# Designing a minibinder against a Pseudomonas tetratricopeptide repeat protein

The target was a tetratricopeptide repeat protein, or possibly one domain of it, from an unclassified Pseudomonas. Its site was a largely helical surface of aromatic and aliphatic side chains, with an adjoining loop and a few charged residues.

Target sequence: MVCPHFSTAQNVWVYNDLGFYLAEGGRDELALKFYRGVEAVGKRTVLMLNIADSLWRLDRRDEAQRYYSQYRDAMSADGKAQKIPRRVVERSAIQGMKN

Starting binder, 91 residues: MSESELERLLRRFGEMILRIVPILLSLSEESADEVIEAVARFFSKVSGVPEEFLYRKIAEAYLGAKYGGKPQLDVDEFVEEAAEAYRRARR

This is the structural model for those sequences.
């Protein structure tokens, strides 16, 4: 039996979903570890939102703002601006946002 | 939740558990346990299946793979057992 090294690049959606389960299960810091691994091997629009939400809940708002901005920009560039959640619009606003 | 919606959800849980196992094997035992606990908590929250049942099934799949070479989890059997656990908890 051969068990090759597990590659985050080949399992991006599993890692992203697992991070989400962890975050919703009350473990945002642990979730970020999995999300960071996914981020290192490939960019994903939904990953930016998940990272931002976890950072926000952990009160790391400056970091969260940067990820919310990346999500907003990616959704707009893909023609999906109408699907951007209100919290993203509010939390990504650079002008006047000092937390 | 209808019985068919629950069955579809539980089948997705079973399939996801099997996909998570390789990730769990890459972690320390302490970290793997933390992940299993949080996943079981989330799955329980969204399904109503008892958390302890879910924790046990995920842990069994993990330990089966770790020490026995393959996950100890059959998705069809898992769905049937999880649905029964759900029904017992609602009595």
């Amino acid at each position: 039996m051969v068990c090759p090294h597990f590659s985050t690049a080949q399992n991006v959606w599993v890692y992203n979903d697992l991070g989400f389960y962890l975050a919703e299960g009350g473990r945002d810091e642990l979730a970020l570890k999995f999300y960071r691994g996914v981020e290192a091997v490939g960019k994903r629009t939904v990953l930016m939102l998940n990272i931002a939400d976890s950072l926000w809940r952990l009160d790391r708002r400056d970091e969260a703002q940067r990820y919310y901005s990346q999500y907003r920009d990616a959704m707009s560039a893909d023609g999906k601006a109408q699907k951007i959640p209100r919290r993203v619009v509010e939390r990504s606003a650079i002008q006047g946002m000092k937390n | 939740m209808s019985e068919s919606e629950l069955e579809r959800l539980l089948r997705r849980f079973g399939e996801m558990i099997l996909r998570i196992v390789p990730i769990l094997l890459s972690l320390s035992e302490e970290s793997a346990d933390e992940v299993i606990e949080a996943v079981a908590r989330f799955f329980s929250k969204v399904s109503g299946v008892p958390e302890e049942f879910l924790y046990r099934k995920i842990a069994e799949a993990y330990l089966g793979a770790k020490y026995g070479g393959k996950p100890q989890l059959d998705v069809d059997e898992f769905v049937e057992e999880a649905a029964e656990a759900y029904r017992r908890a609602r009595r």

All structures and outcomes here were computed, and none was verified by measurement. Each variant was compared with its parent, the best design up to that point.

## The binder's loop and second helix

The variant with L to M at position 27 showed essentially unchanged predicted binding. In the binder's loop, L27 had rested against target F34, whereas methionine only grazed it. A looser contact here seemed tolerable, and the starting design remained the parent.

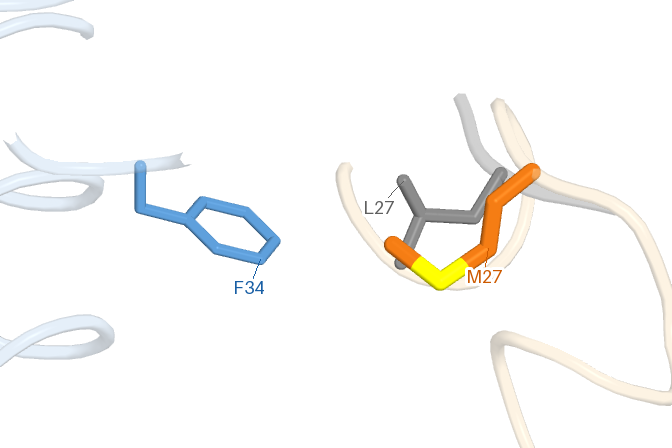
L to M at position 27 beside target F34, with the old side chain in gray, the new one in orange and target residues in blue. Each close-up shows one of several predicted models, with close polar atoms joined by dashes; a bond that most other predictions lack is treated as absent in the text.

Substitution: E to Y at position 34. Predicted outcome: a large loss of affinity. The binder's E34, on helix 2, had formed a salt bridge with target R27, and the variant could not be docked with confidence. Replacing that charge with a bulky neutral ring was the likely cause, and the substitution was dropped.

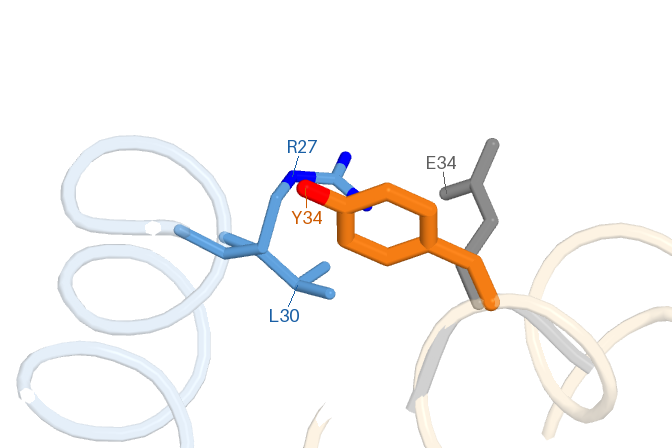
E to Y at position 34, laid onto the parent's pose, near target R27 and L30.

With F to M at position 43, affinity was expected to rise sharply. Both side chains lay against target Y21, but new contacts appeared on helix 1: binder F13 reached Y21, and binder M16 reached target D17 and L18. The slimmer, flexible methionine may have let both helices settle more closely. This variant became the parent.

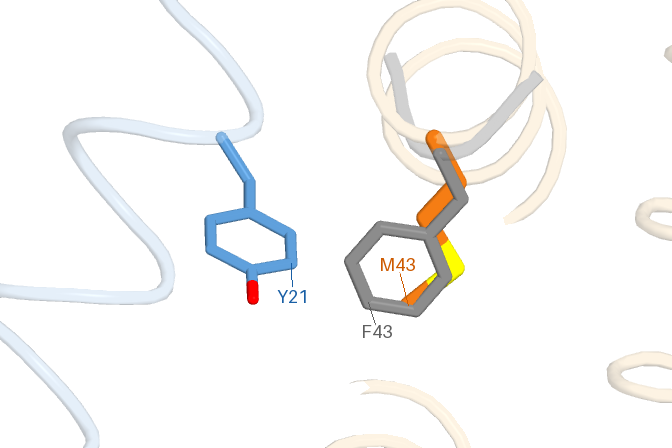
F to M at position 43 beside target Y21.

After V to M at position 39, R to S at 41 and K to N at 45, computed affinity was far lower. Binder V39 had touched target Y21, R41 had hydrogen-bonded to the backbone of target G25, and K45 had held target E24 by a backbone hydrogen bond and a salt bridge. No reliable pose emerged, perhaps because the shorter, neutral residues could not replace those polar links. The parent was kept.

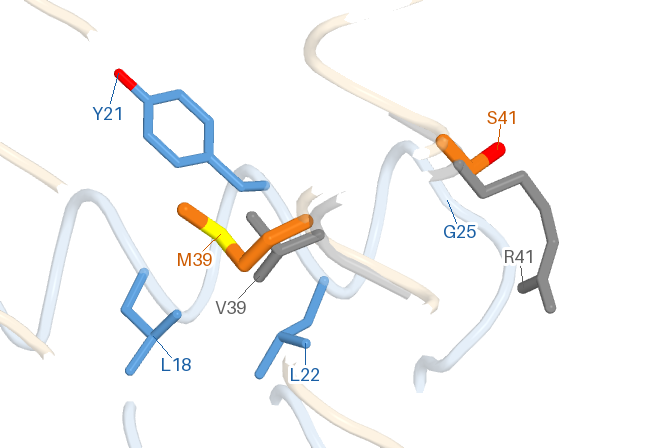
V to M at position 39 and R to S at 41, with target L18, Y21, L22 and G25.

## The two helices across the hydrophobic face

R to H at position 12, R to L at 19 and V to A at 35 together made the binder more potent in the prediction. H12 hydrogen-bonded to target Y21, where arginine had made no lasting contact. L19 kept the contacts with target W13 and V14, nonpolar partners that plausibly suited leucine. A35 gave up the valine's packing on target L22 and F34, only brushing L22 and L30.

Elsewhere, binder M16 reached target V14, A38 met target G25, and E37 formed a salt bridge with target R27. No substitution could be credited alone, and all three were carried forward.

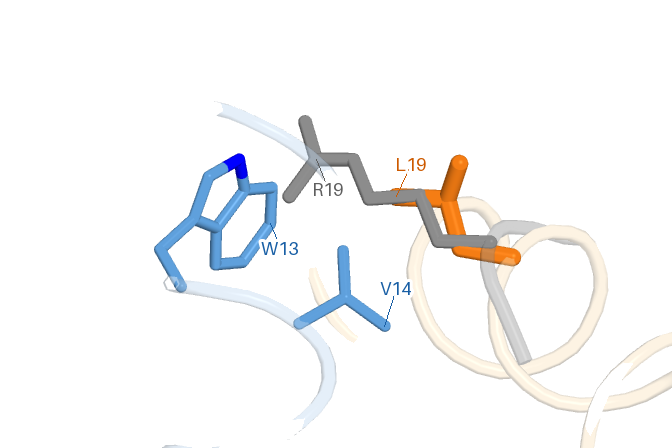
R to L at position 19 beside target W13 and V14.

For the variant with F to Q at position 13, M to Q at 16, I to W at 20 and V to Y at 39, the modelled interface bound far worse. Binder M16 had spanned target W13, V14, D17, L18 and Y21, while I20 met L18, V39 met Y21 and F13 skimmed Y21. Adding polarity and two large rings probably disrupted this greasy patch. The pose became uncertain, and the variant was discarded.

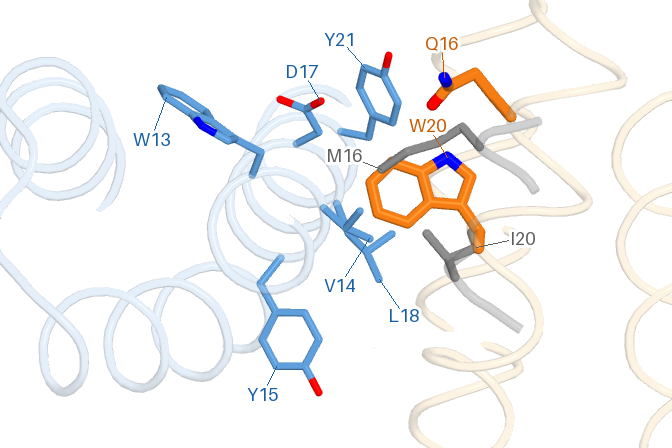
M to Q at position 16 and I to W at 20, with target W13, V14, Y15, D17, L18 and Y21.

The variant with I to M at position 20, L to M at 27 and K to R at 45 showed poorer predicted binding and was set aside. M20 still met target L18, M27 touched target L30 as well as F34, and R45 added a salt bridge to the backbone hydrogen bond with target E24. These contacts did not explain the loss.

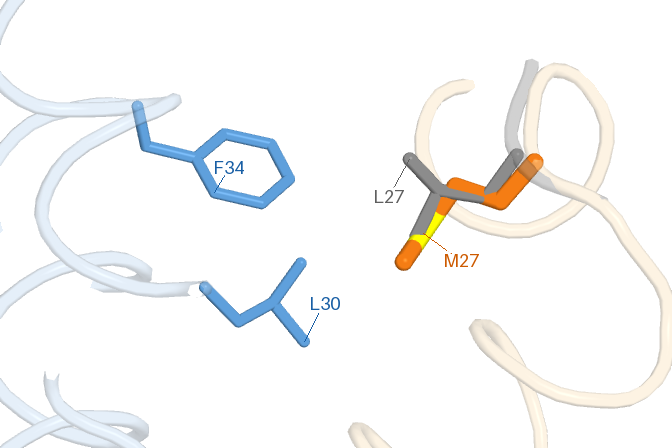
L to M at position 27 beside target L30 and F34.

Substitutions: S to E at position 31, A to V at 35 and F to R at 42. Predicted outcome: a loss of affinity. E31 leaned on target L30 and paired with K33, and V35 contacted target L18, L22 and F34. R42 kept target Y21 and formed a salt bridge with E24, but lost the phenylalanine's contact with F20.

The binder shifted, bringing A38 onto target Y21 while pulling M16 off target V14 and D17, and L19 off target W13. The new salt bridges apparently did not make up for the weakened hold of helix 1, so the parent stayed.

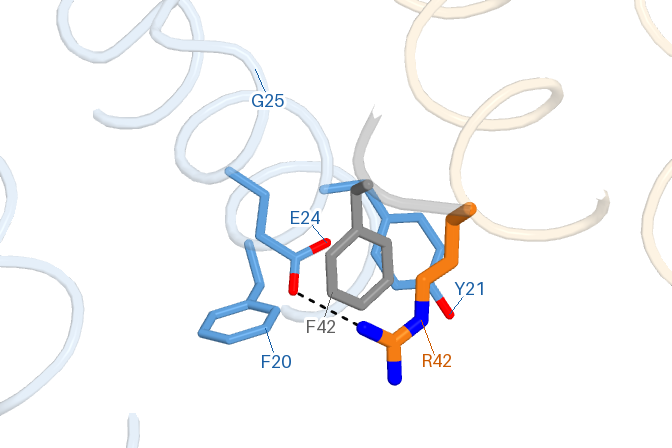
F to R at position 42, with target F20, Y21, E24 and G25.

With L to Y at position 19, I to V at 23, A to I at 38 and K to A at 45, affinity was expected to fall steeply. Binder I23 had bridged target Y15, L18 and F34, and A38 had sat against target L22, G25 and R27. The contacts of L19 with target W13 and V14 and of K45 with target E24 were also at stake. Without a dependable pose the cause could not be located, and nothing was retained.

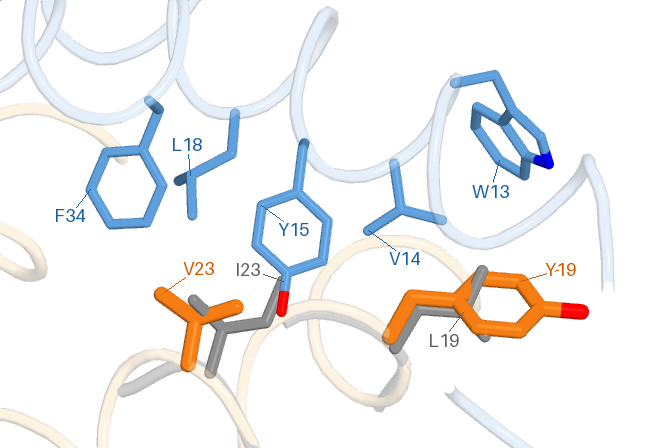
L to Y at position 19 and I to V at 23, laid onto the parent's pose, with target W13, V14, Y15, L18 and F34.

## The target's loop and the rim of the site

After I to G at position 20, A to L at 38 and R to Y at 41, computed affinity was lower. Glycine left only glancing contacts in place of the packing on target L18. L38 kept the alanine's partners, but Y41 lost the hydrogen bond to target G25 and found no replacement.

In the shifted pose, binder H12 and L19 gained hydrogen bonds to target D17 and Y15, respectively. However, L19 left target W13, I23 left target L18, and L27 left target F34. The lost packing probably outweighed the gains, and the parent was kept.

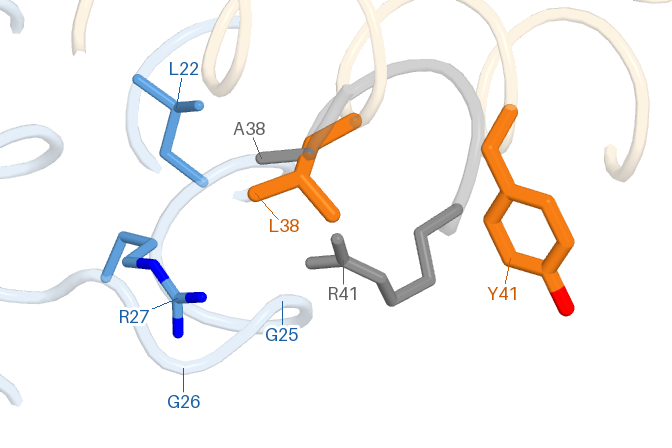
A to L at position 38 and R to Y at 41, with target L22, G25, G26 and R27.

H to W at position 12, S to M at 31, R to L at 41 and K to Y at 45 left the binder far less potent in the prediction. S31 had only skimmed target L30, but H12, R41 and K45 had hydrogen-bonded to target Y21, G25 and E24, respectively. Disturbing those bonds together may explain why no convincing complex formed. The variant was dropped.

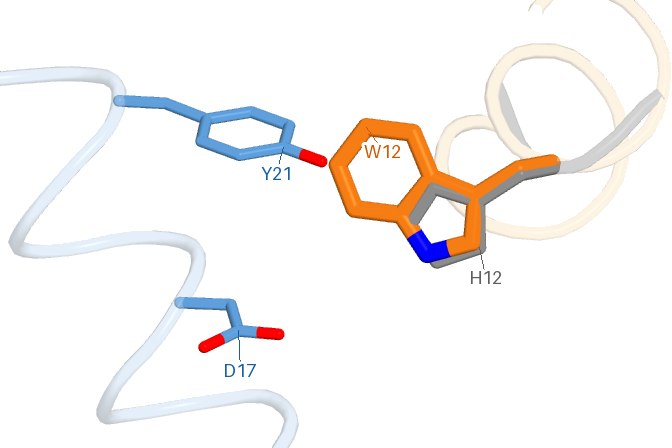
H to W at position 12, laid onto the parent's pose, near target D17 and Y21.

For the variant with L to A at position 27, M to H at 43 and K to R at 45, the modelled interface bound much worse, with no trustworthy pose. Alanine shortened the side chain that had reached target F34, and histidine put a polar ring where methionine had met target Y21. Arginine at 45 had earlier kept the bond to target E24, making the other two likelier suspects. The parent stood.

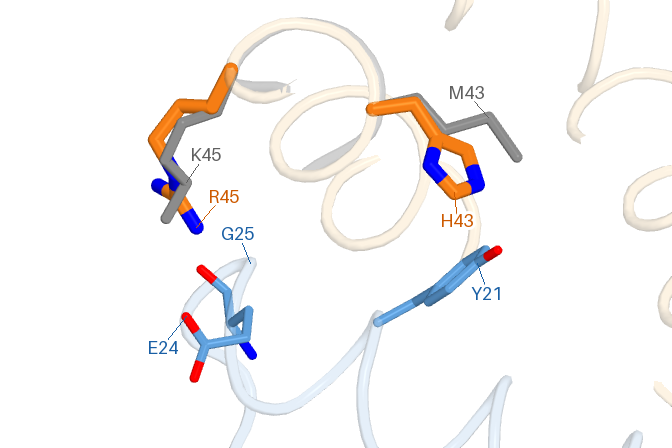
M to H at position 43 and K to R at 45, laid onto the parent's pose, with target Y21, E24 and G25.

## Side chains facing the target's aromatics and leucines

The variant with L to P at position 19, I to T at 23, A to V at 35 and F to Y at 42 showed far poorer predicted binding and no well-defined pose. Proline could have distorted helix 1 beside target W13 and V14, and threonine brought a hydroxyl to the patch of target Y15, L18 and F34. The helix 2 substitutions could not be judged separately, and none of the four was kept.

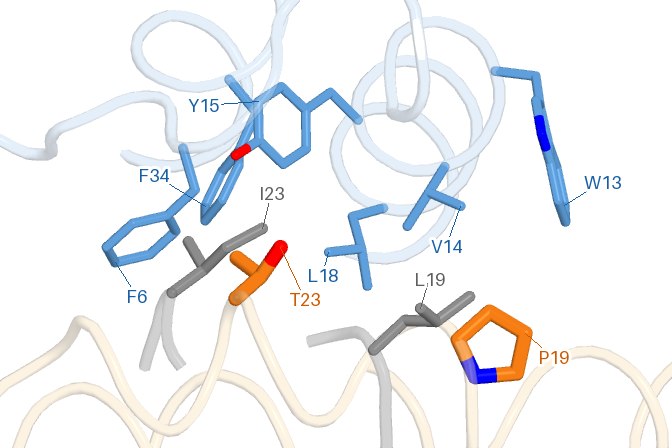
I to T at position 23 and L to P at 19, with target F6, W13, V14, Y15, L18 and F34.

Substitutions: I to Q at position 20, I to V at 23 and R to E at 41. Predicted outcome: a large loss of affinity. Both isoleucines had covered target L18, and their replacements were polar or smaller. Glutamate could not donate the arginine's hydrogen bond to target G25, although it removed a positive charge near target R27. The binder could not be placed reliably, and the parent was unchanged.

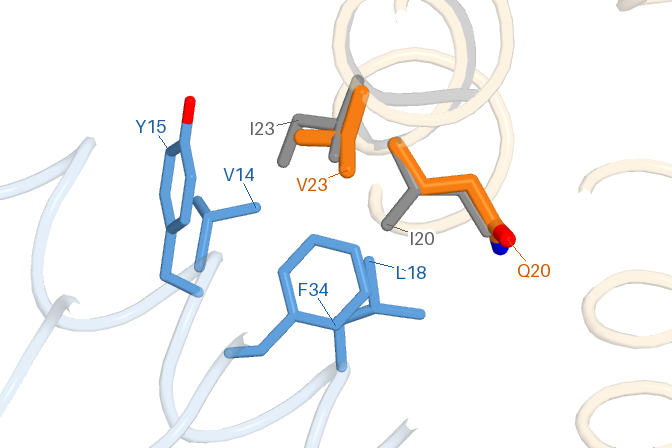
I to V at position 23 and I to Q at 20, laid onto the parent's pose, with target V14, Y15, L18 and F34.

With F to W at position 13, S to T at 31, F to Y at 42 and A to L at 65, affinity was expected to rise. T31 packed against target L30, which serine had only brushed, probably through its extra methyl group. Y42 preserved the ring's contacts with target F20, Y21 and E24. Binder W13 merely skimmed target Y21, as phenylalanine had, and position 65 on helix 3 stayed out of steady contact.

Binder I20 gained target Y21, while M16 lost target D17 and L18. The gain could not be assigned to one substitution, and all four entered the new parent.

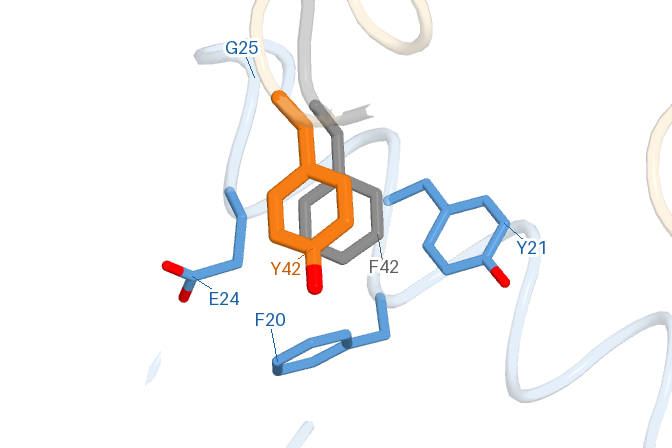
F to Y at position 42, with target F20, Y21, E24 and G25.

After A to L at position 35, computed affinity was far lower. Leucine pressed on target L18 and L22, where alanine had lightly touched L22 and L30. Yet binder I20 lost target Y21, L27 lost target F34, and K45 lost its hydrogen bond to target E24. The larger side chain seemed to act as a wedge, improving local packing at the expense of contacts on either side. Alanine was retained.

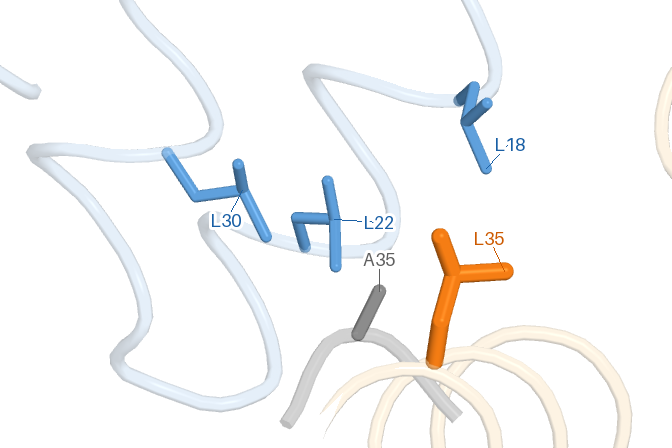
A to L at position 35, with target L18, L22 and L30.

I to V at position 20, I to L at 23 and A to K at 35 made the binder much less potent in the prediction. V20 kept target L18 but traded Y21 for V14, L23 traded target F34 for F6, and K35 lay against target L22 and L30. Binder W13, L24 and V39 gained contacts, while binder M16 lost target W13. A long, charged side chain among leucines was a plausible cause, though it was not tested alone. The variant was not adopted.

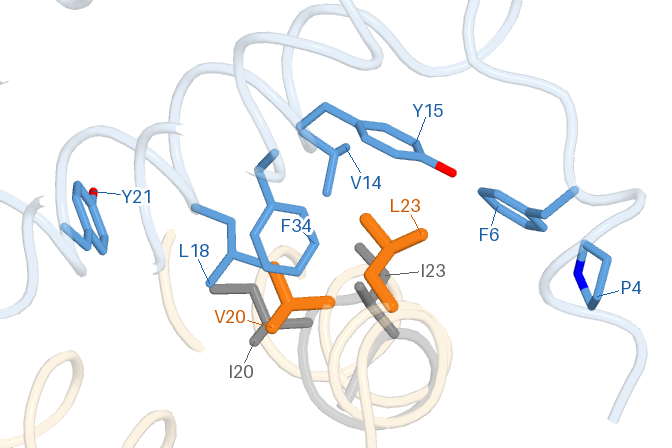
I to L at position 23 and I to V at 20, with target P4, F6, V14, Y15, L18, Y21 and F34.

## What the target wants from a binder

The best design carried H12, W13, L19, T31, A35, Y42, M43 and L65. It had a confidently modelled interface and was predicted to bind far better than the start.

Final binder: MSESELERLLRHWGEMILLIVPILLSLSEETADEAIEAVARYMSKVSGVPEEFLYRKIAEAYLGLKYGGKPQLDVDEFVEEAAEAYRRARR

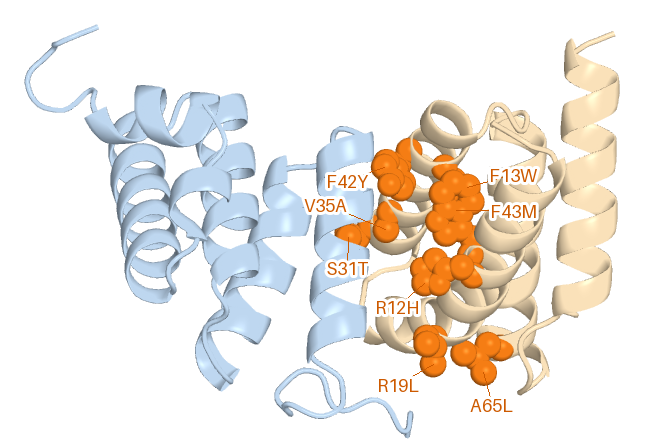
The final complex, with the target in pale blue, the binder in pale orange and side chains that differ from the start as orange spheres.

The predictions favored aliphatic side chains on helix 1 and the following loop: binder M16, L19, I20, I23 and L27, covering target W13, V14, Y15, L18, Y21 and F34. Target Y21 was the hub, met by binder M16, I20, V39, Y42 and M43. At position 43, methionine in place of phenylalanine gave the one gain traceable to a single substitution.

On helix 2, they favored an aromatic ring at 42, threonine at 31, and small residues at 35 and 38 beside target L22. At the rim, they favored an acidic partner for target R27, supplied first by E34 and later by E37, and long hydrogen-bond donors at 41 and 45 for the backbone of target G25 and E24.

The predictions argued against bulk at 35, tyrosine at 34, and polar or helix-breaking residues in the hydrophobic patch, although that last lesson rested on combined substitutions. Extra local contacts were a poor guide when they came at the cost of packing elsewhere.